# Nanobody mutations against a Glaciecola DUF3224 protein

The target is a DUF3224 domain-containing protein from Glaciecola sp., possibly represented here by a single domain.

Target sequence: MNEFTITGWDESTHKEQDNIKLSHASVTQSYVGILEGAAEISYQMVYTDKTKASYIGTERFEGTIDGRVGSVMFVHRGTYANGKVTSNFEVVPDTGTGELKGILGKGKFASGESQSVSYTFDYDL

Starting nanobody (VHH): QVQLQESGGGLVQPGGSLRLSCAASGRDSKIKLAGWFRQAPGKGREFVASIALYSDDTDYTDSVKGRFTISRDNAKNTMYLQMNNLKPEDTATYYCARGLTEYLGGVPALYAHWGQGTQVTVSS

Backbone model:
């Protein structure tokens, strides 16, 4: 079962004009499954109304991937629409450390009906 | 920290009305949103409605628009869900929750505090 739980979300508005809001979110989350460990994420969020947002982000993950110990950076791109978040993320090349040195990969997640979020991650090492 | 308690559930005939209340105790300065979710047997928690605590902007799932109204009373630290024209499909346990984001009300993963639930049954 590949899931993460958001353990912290600290968001502050940078600018809001004409019902368009730019904010920054500092986020922590915890992974189980292929990824086991914790991450810190920085999102830049653009809200175009109450029901839609677009965002990009960078993530620093520390833990294990299929039992290999290390850390790695991801970049994220996603949207919120129709009450759901969908997101793609991928490894930033050359950011794997320890047993993750040289890792490349891509993943996805979408929000569901639970407090945990399911994800996929396909990688090469 | 924050504790939430729902009340106002019960048994009602189709077409009837109920008003749910969610009283909060404690505080968490990171809370920006209040919301209601519901869970029918064998299903996950479905978003119903949310209200942004700074702007009072509201959002509703499509199946309840025009029938349900979310509101709050800051002096009593209490949130309400007025449910009119109830249908059997509205039968569920209703949970109030407090969220960390202002506008992402449909995402359960972004709610930090949850109540214990109150049962609403709509039956002939």
């Amino acid at each position: 079962m590949n899931e993460f739980t958001i353990t912290g979300w600290d968001e502050s508005t940078h600018k809001e004009q004409d019902n368009i809001k730019l904010s920054h979110a500092s986020v922590t989350q915890s992974y189980v499954g292929i990824l086991e460990g914790a991450a810190e994420i920085s999102y830049q969020m653009v809200y175009t109304d109450k029901t839609k947002a677009s965002y990009i982000g960078t993530e620093r993950f520390e833990g294990t991937i299929d039992g290999r110990v290390g850390s790695v950076m991801f970049v994220h791109r996603g949207t919120y629409a129709n009450g759901k978040v969908t997101s793609n993320f991928e490894v930033v090349p050359d950011t794997g450390t320890g047993e993750l040195k040289g890792i490349l990969g891509k993943g996805k997640f979408a929000s569901g009906e639970s407090q945990s979020v399911s994800y996929t991650f396909d990688y090469d090492l | 920290q924050v504790q939430l308690q729902e009340s106002g559930g019960g048994l009602v005939q189709p077409g009837g009305s109920l008003r749910l209340s969610c009283a909060a105790s404690g505080r968490d300065s990171k809370i920006k949103l209040a919301g209601w979710f519901r869970q029918a047997p064998g299903k996950g928690r479905e978003f119903v409605a949310s209200i942004a605590l700074y702007s009072d902007d509201t959002d509703y799932t499509d199946s309840v628009k025009g029938r349900f109204t979310i509101s709050r009373d800051n002096a009593k630290n209490t949130m309400y869900l007025q449910m009119n024209n109830l249908k059997p499909e509205d039968t569920a346990t209703y949970y109030c929750a407090r969220g960390l984001t202002e506008y992402l009300g449909g995402v359960p993963a972004l709610y930090a505090h949850w109540g214990q639930g109150t049962q609403v049954t709509v039956s002939s």

The site combines target strand residues, including I6, W9, E11, K21, Y47, Y80 and V85, with loop residues such as K50, T51 and E113. Numbering runs sequentially along each chain, not by an antibody scheme. All structures and binding effects here come from prediction, not from experiment.

Mutations are always in the nanobody, and each variant is compared with the template, the best design so far.

## L104->I and P108->D

In CDR3, L104 lies against target Y47 and Y80, and P108 against target E113 and S114. After these mutations, predicted affinity is much lower. I104 adds target W9, while D108 loses S114 and puts an acid beside E113, a plausible source of repulsion.

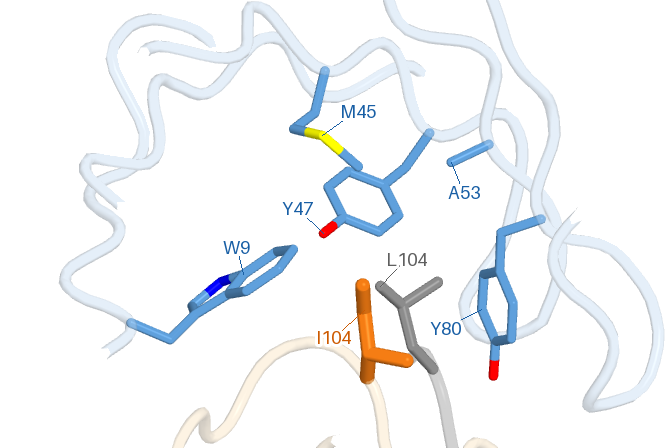
L104->I near target W9, Y47 and Y80, with the old side chain gray, the new one orange and target residues blue. The close-ups each come from a single predicted structure, whose polar contacts are dashed; the description keeps to bonds found in a majority of the models.

## L104->F and G106->L

L104 sits against the target tyrosines, and the G106 backbone hydrogen-bonds to target Y80. The pair seems to hurt predicted binding. F104 reaches target W9, M45 and V85, and L106 meets T51 and G83. Losing the Y80 hydrogen bond and binder E102's salt bridge to target K21 may outweigh that packing.

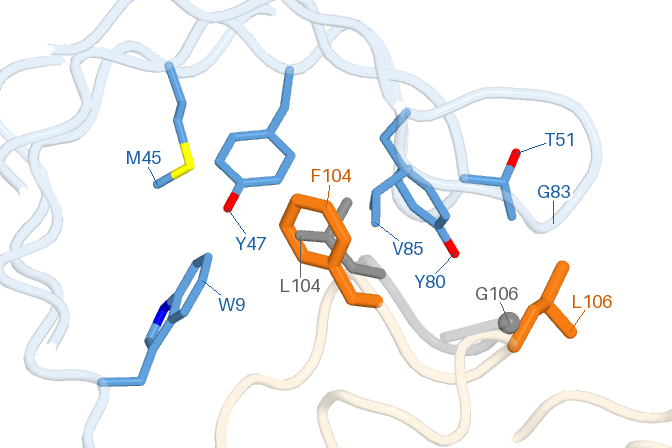
L104->F and G106->L among target W9, M45, T51 and Y80.

## T101->S and G106->Q

T101 rests on target W9, and G106 supplies the backbone bond to Y80. My read is a probable gain in computed affinity, making this the template. S101 keeps W9, Q106 meets target T51, and binder K32 shifts its hydrogen bond from the E11 backbone to W9's. The loop may seat better, though neither mutation can take sole credit.

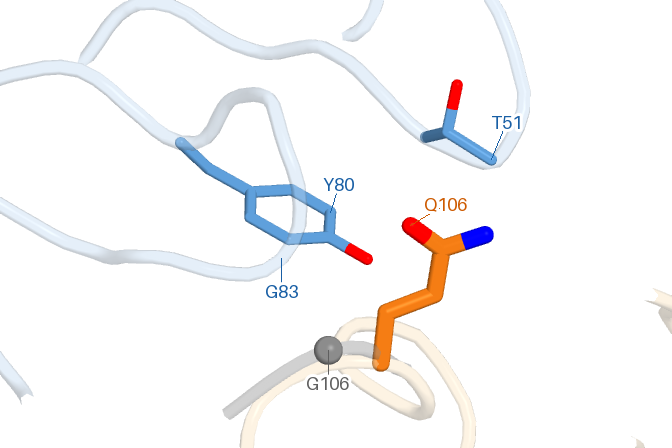
G106->Q beside target T51, Y80 and G83.

## Y103->W and A112->S

Y103 contacts target E11, K21 and Y47, while A112 grazes Q115. What follows for modelled binding is impairment. W103 trades E11 for K50, S112 remains peripheral, and binder K32 loses its bond to W9. The larger ring may displace neighbouring contacts.

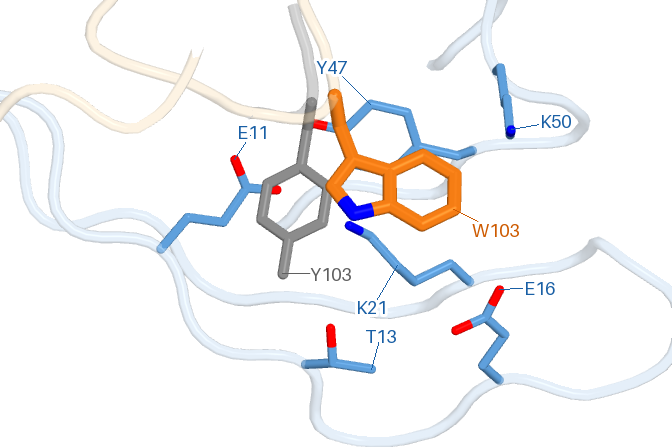
Y103->W near target E11, K21, Y47 and K50.

## Y103->I, L104->M and L110->W

Y103 spans target E11, K21 and Y47, L104 touches W9 and Y80, and L110 covers I6 and W9. Predicted engagement likely fades sharply. I103 leaves E11 and K21, M104 exchanges W9 for M45, and W110 adds V85. Binder K32's bond disappears, suggesting disturbed packing around target W9.

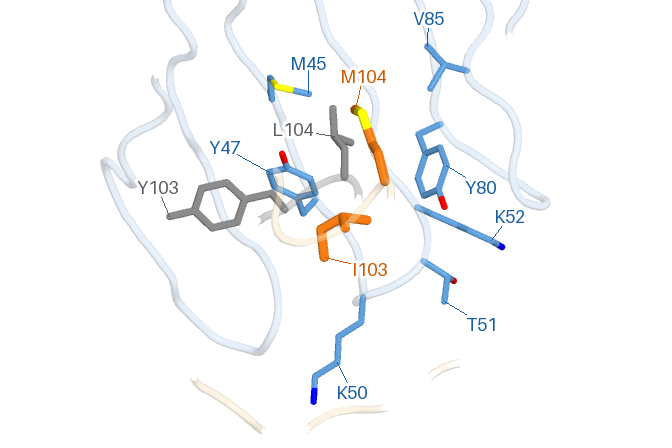
Y103->I and L104->M near target M45, Y47, K50 and Y80.

## K32->Y and S101->L

K32, in CDR1, hydrogen-bonds to the backbone of target W9, and S101 leans on the same residue. With both replaced, expected affinity is far lower. Y32 finds no stable partner; L101 keeps W9, but binder L104 loses it. A missing anchor, crowding, or both could be responsible.

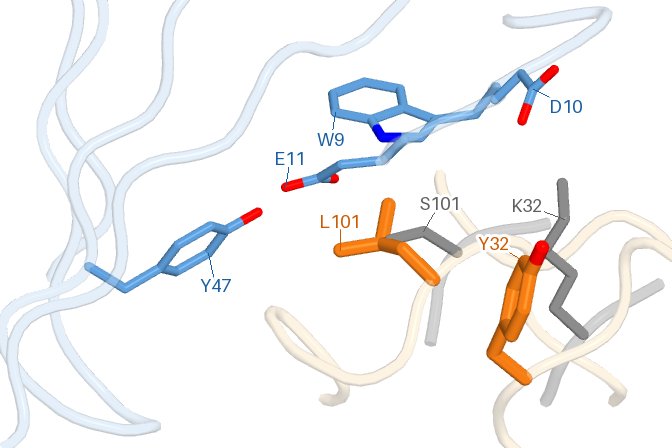
S101->L and K32->Y near target W9, D10 and E11.

## L104->Y and Y111->I

L104 contacts target W9 and Y80, whereas Y111 only brushes Q115. These mutations seem to hurt modelled binding badly. Y104 keeps its partners and hydrogen-bonds to target Y47, and I111 stays marginal. The contacts do not explain the drop.

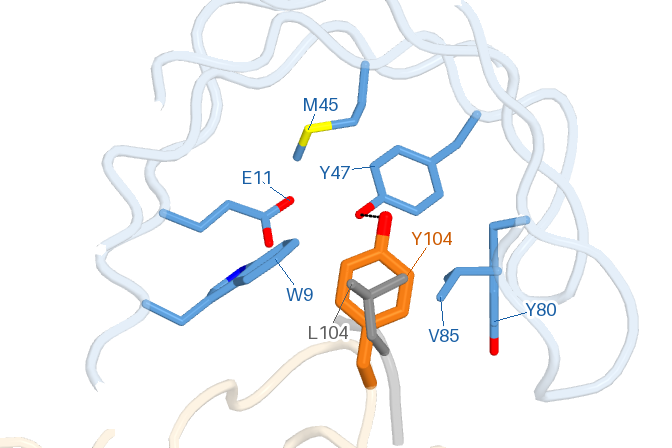
L104->Y among target W9, Y47 and Y80.

## L100->F, L104->E and L110->I

These leucines cover target I6 (L100), W9 and Y80 (L104), and I6 and W9 (L110). The prediction is probably a large loss of affinity. F100 spreads along target I6 to W9, but I110 nearly disengages. E104 hydrogen-bonds to Y47 yet brings an acid into an aromatic patch near E11, which is likely costly.

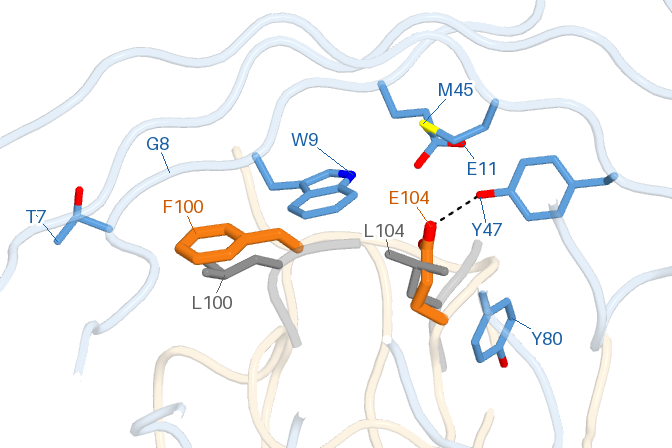
L104->E and L100->F near target G8, W9, E11 and Y47.

## K30->R and Y103->E

K30 hydrogen-bonds to the target T7 backbone, and Y103 lies on E11, K21 and Y47. The computed result is enhanced binding, and both mutations join the template. R30 retains the bond, E103 touches E11 and Y47, and binder A107's predecessor, V107, gains target G83. With E103 beside a like charge, the contacts offer no clear explanation.

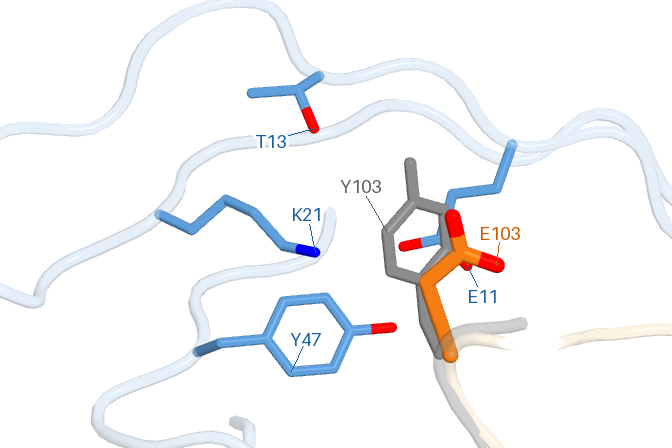
Y103->E near target E11, K21 and Y47.

## G105->Y, V107->A and P108->I

G105 has no lasting contact, V107 touches target Y80, G83 and V85, and P108 meets E113 and S114. Modelled engagement likely intensifies, and all three are carried forward. Y105 lies against target K50, A107 keeps only Y80, and I108 retains proline's partners. Binder Q106 gains T51 packing and a backbone bond to Y80, so the loop may fit better as a whole.

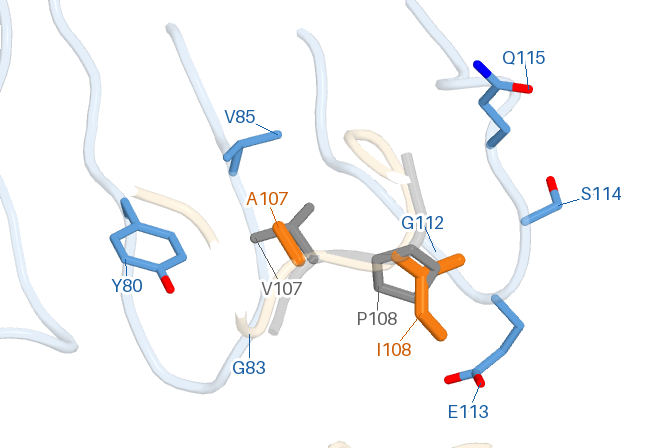
P108->I and V107->A near target Y80, V85, E113 and S114.

## S101->F, Q106->S and A107->I

S101 touches target W9, Q106 engages T51 and Y80, and A107 rests on Y80. Afterwards, predicted affinity is much lower. F101 reaches target E11, S106 swaps T51 packing for hydrogen bonds to Y80 and G83, and I107 adds G83 and V85. Binder E103 leaves E11 and Y47 for a K21 salt bridge, perhaps pushed by the new ring.

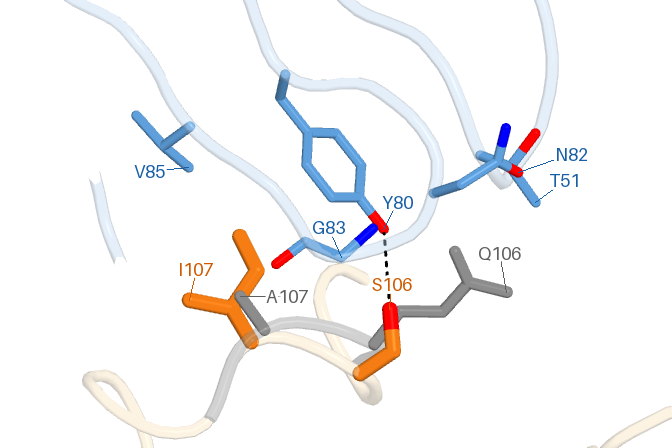
Q106->S and A107->I near target T51, Y80, G83 and V85.

## L104->F and L110->I

L104 nestles against target W9, Y47 and Y80, and L110 against I6 and W9. The pair seems neutral for predicted binding, so the template stands. F104 adds target M45, Y55 and V85, while I110 gives up I6. The two effects may cancel.

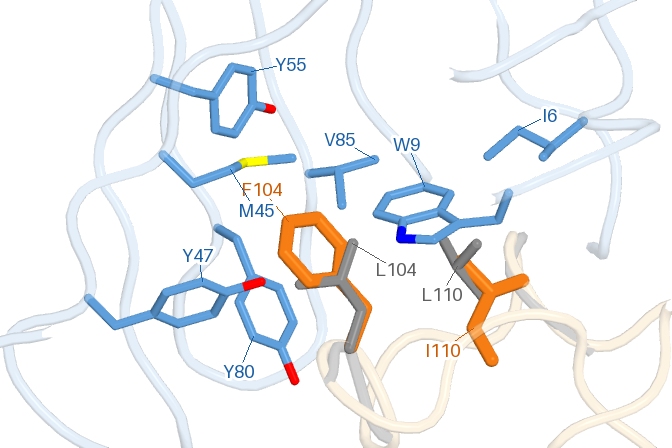
L104->F and L110->I among target I6, W9, M45 and Y80.

## D59->S, L100->T and L110->F

D59, in CDR2, forms a salt bridge with target K50; L100 covers I6 and T7, and L110 covers I6 and W9. I read a probable steep loss in computed affinity. S59 offers K50 only a hydrogen bond, T100 withdraws from I6 and T7, and binder R30 releases T7. F110's added contact with V85 apparently cannot compensate.

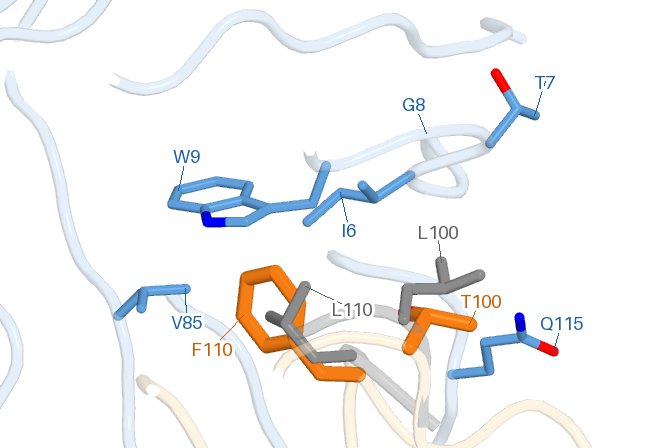
L110->F and L100->T near target I6, T7, W9 and V85.

## A52->N and D57->G

Neither CDR2 residue holds a persistent target contact in the template. Changing them has no net effect on modelled binding, and neither mutation is kept. The replacements also stay clear of the target, which probably explains the indifference.

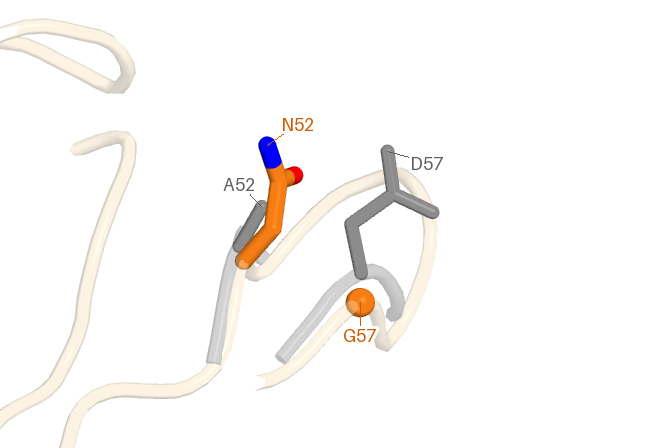
A52->N and D57->G, with no target residue close enough to draw.

## K32->Q, S101->F and Y105->F

K32 binds the target W9 backbone and pairs with D10, S101 touches W9, and Y105 lies on K50. Predicted engagement likely fades greatly. Q32 loses both polar links, while F105 keeps K50 and adds T51. F101 again reaches E11 as binder E103 leaves Y47, so lost charge pairing and crowding are both suspects.

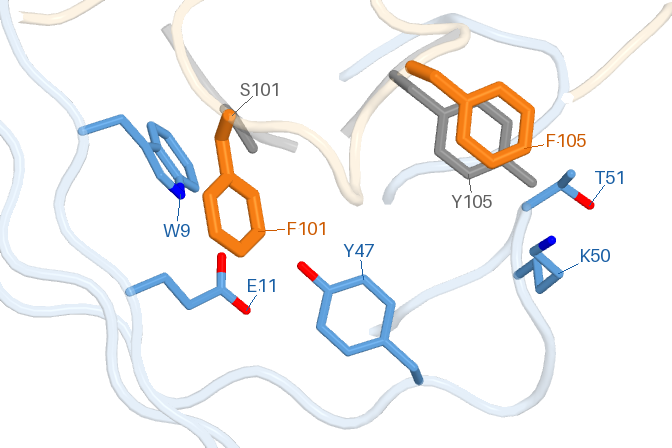
Y105->F and S101->F near target W9, E11, K50 and T51.

## Y105->T and L110->F

Y105 contacts target K50, and L110 contacts I6 and W9. After these mutations, expected affinity is far lower. F110 adds V85, but T105 only skims Y80; binder D59 loses its K50 salt bridge and Q106 loses T51. The ring at 105 may help organize that corner of the interface.

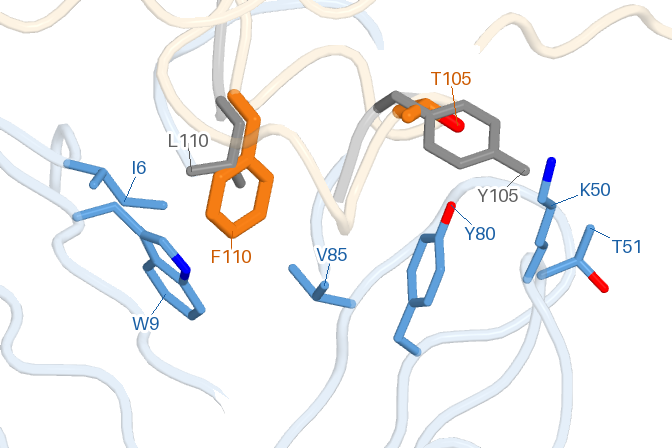
L110->F and Y105->T near target I6, W9, K50 and Y80.

## D59->N and S101->E

D59 pairs with target K50, and S101 sits on W9. This combination seems to hurt computed binding severely. N59 reduces the salt bridge to a hydrogen bond, E101 approaches target E11, and binder Y105 slips off K50. Both mutations plausibly worsen the charge match.

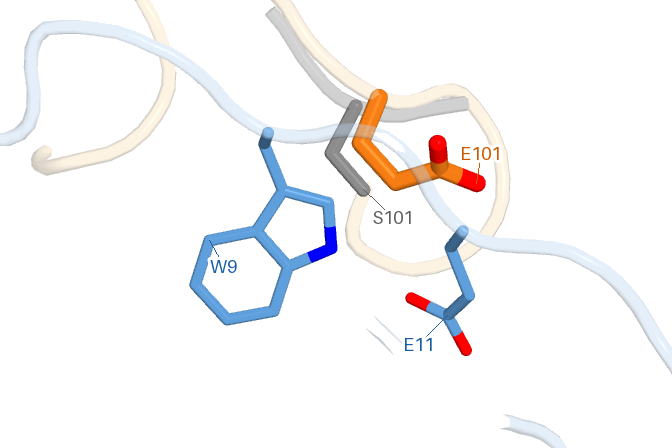
S101->E beside target W9 and E11.

## E103->K and I108->K

E103 touches target E11 and Y47, and I108 touches E113 and S114. There is probably no real difference in predicted affinity, and the template stays. K103 keeps its partners and hydrogen-bonds to target T13; K108 forms a salt bridge with E113 but loses S114. Charge pairing may count for little here, perhaps because water competes for it.

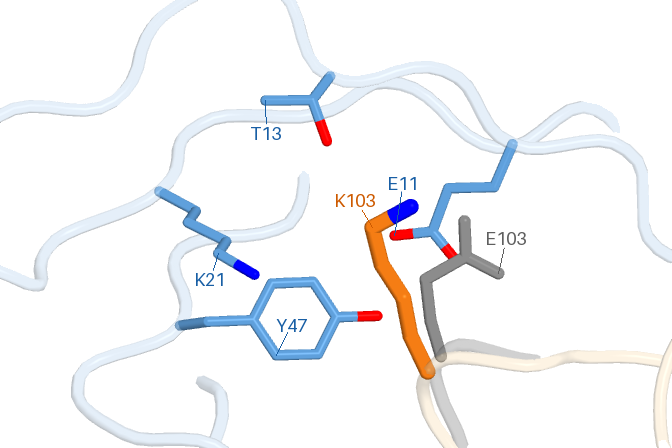
E103->K near target E11, T13, K21 and Y47.

## What this target wants from a binder

The best design carries K30->R, T101->S, Y103->E, G105->Y, G106->Q, V107->A and P108->I. It is predicted to bind far better than the start, with a confidently modelled interface.

Final nanobody: QVQLQESGGGLVQPGGSLRLSCAASGRDSRIKLAGWFRQAPGKGREFVASIALYSDDTDYTDSVKGRFTISRDNAKNTMYLQMNNLKPEDTATYYCARGLSEELYQAIALYAHWGQGTQVTVSS

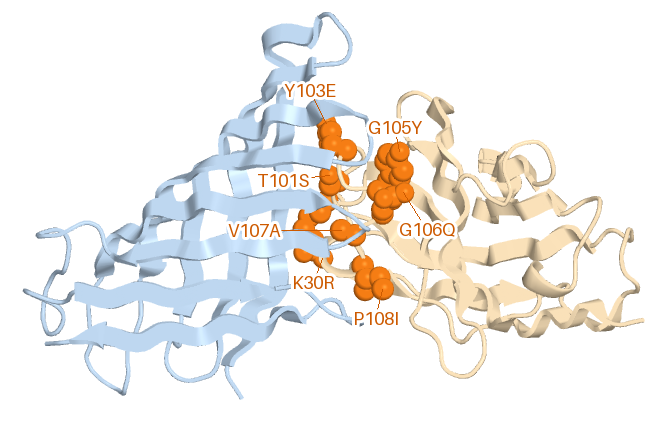
The final complex, with the target pale blue, the binder pale orange and side chains that differ from the start as orange spheres.

Because mutations came in groups, single-position preferences are inferences. The predictions favor a hydrophobic CDR3 core, with leucines at 100, 104 and 110 covering target I6, W9, Y47 and Y80. Phenylalanine at 104 with isoleucine at 110 is tolerated. They also favor a small serine at 101, tyrosine at 105 against target K50, glutamine at 106 against T51, and alanine at 107 alongside isoleucine at 108.

Around that core, the favored anchors are binder R30 on the target T7 backbone, K32 on W9 and D10, and D59 on K50. Position 103 accepts either charge, at least when lysine there accompanies lysine at 108.

The predictions argue against larger side chains at 101, aromatics at 110, acids at 104 or 108, and removing the charges at 32 or 59. Extra contacts alone are a poor guide, since many variants gain some and still lose predicted affinity.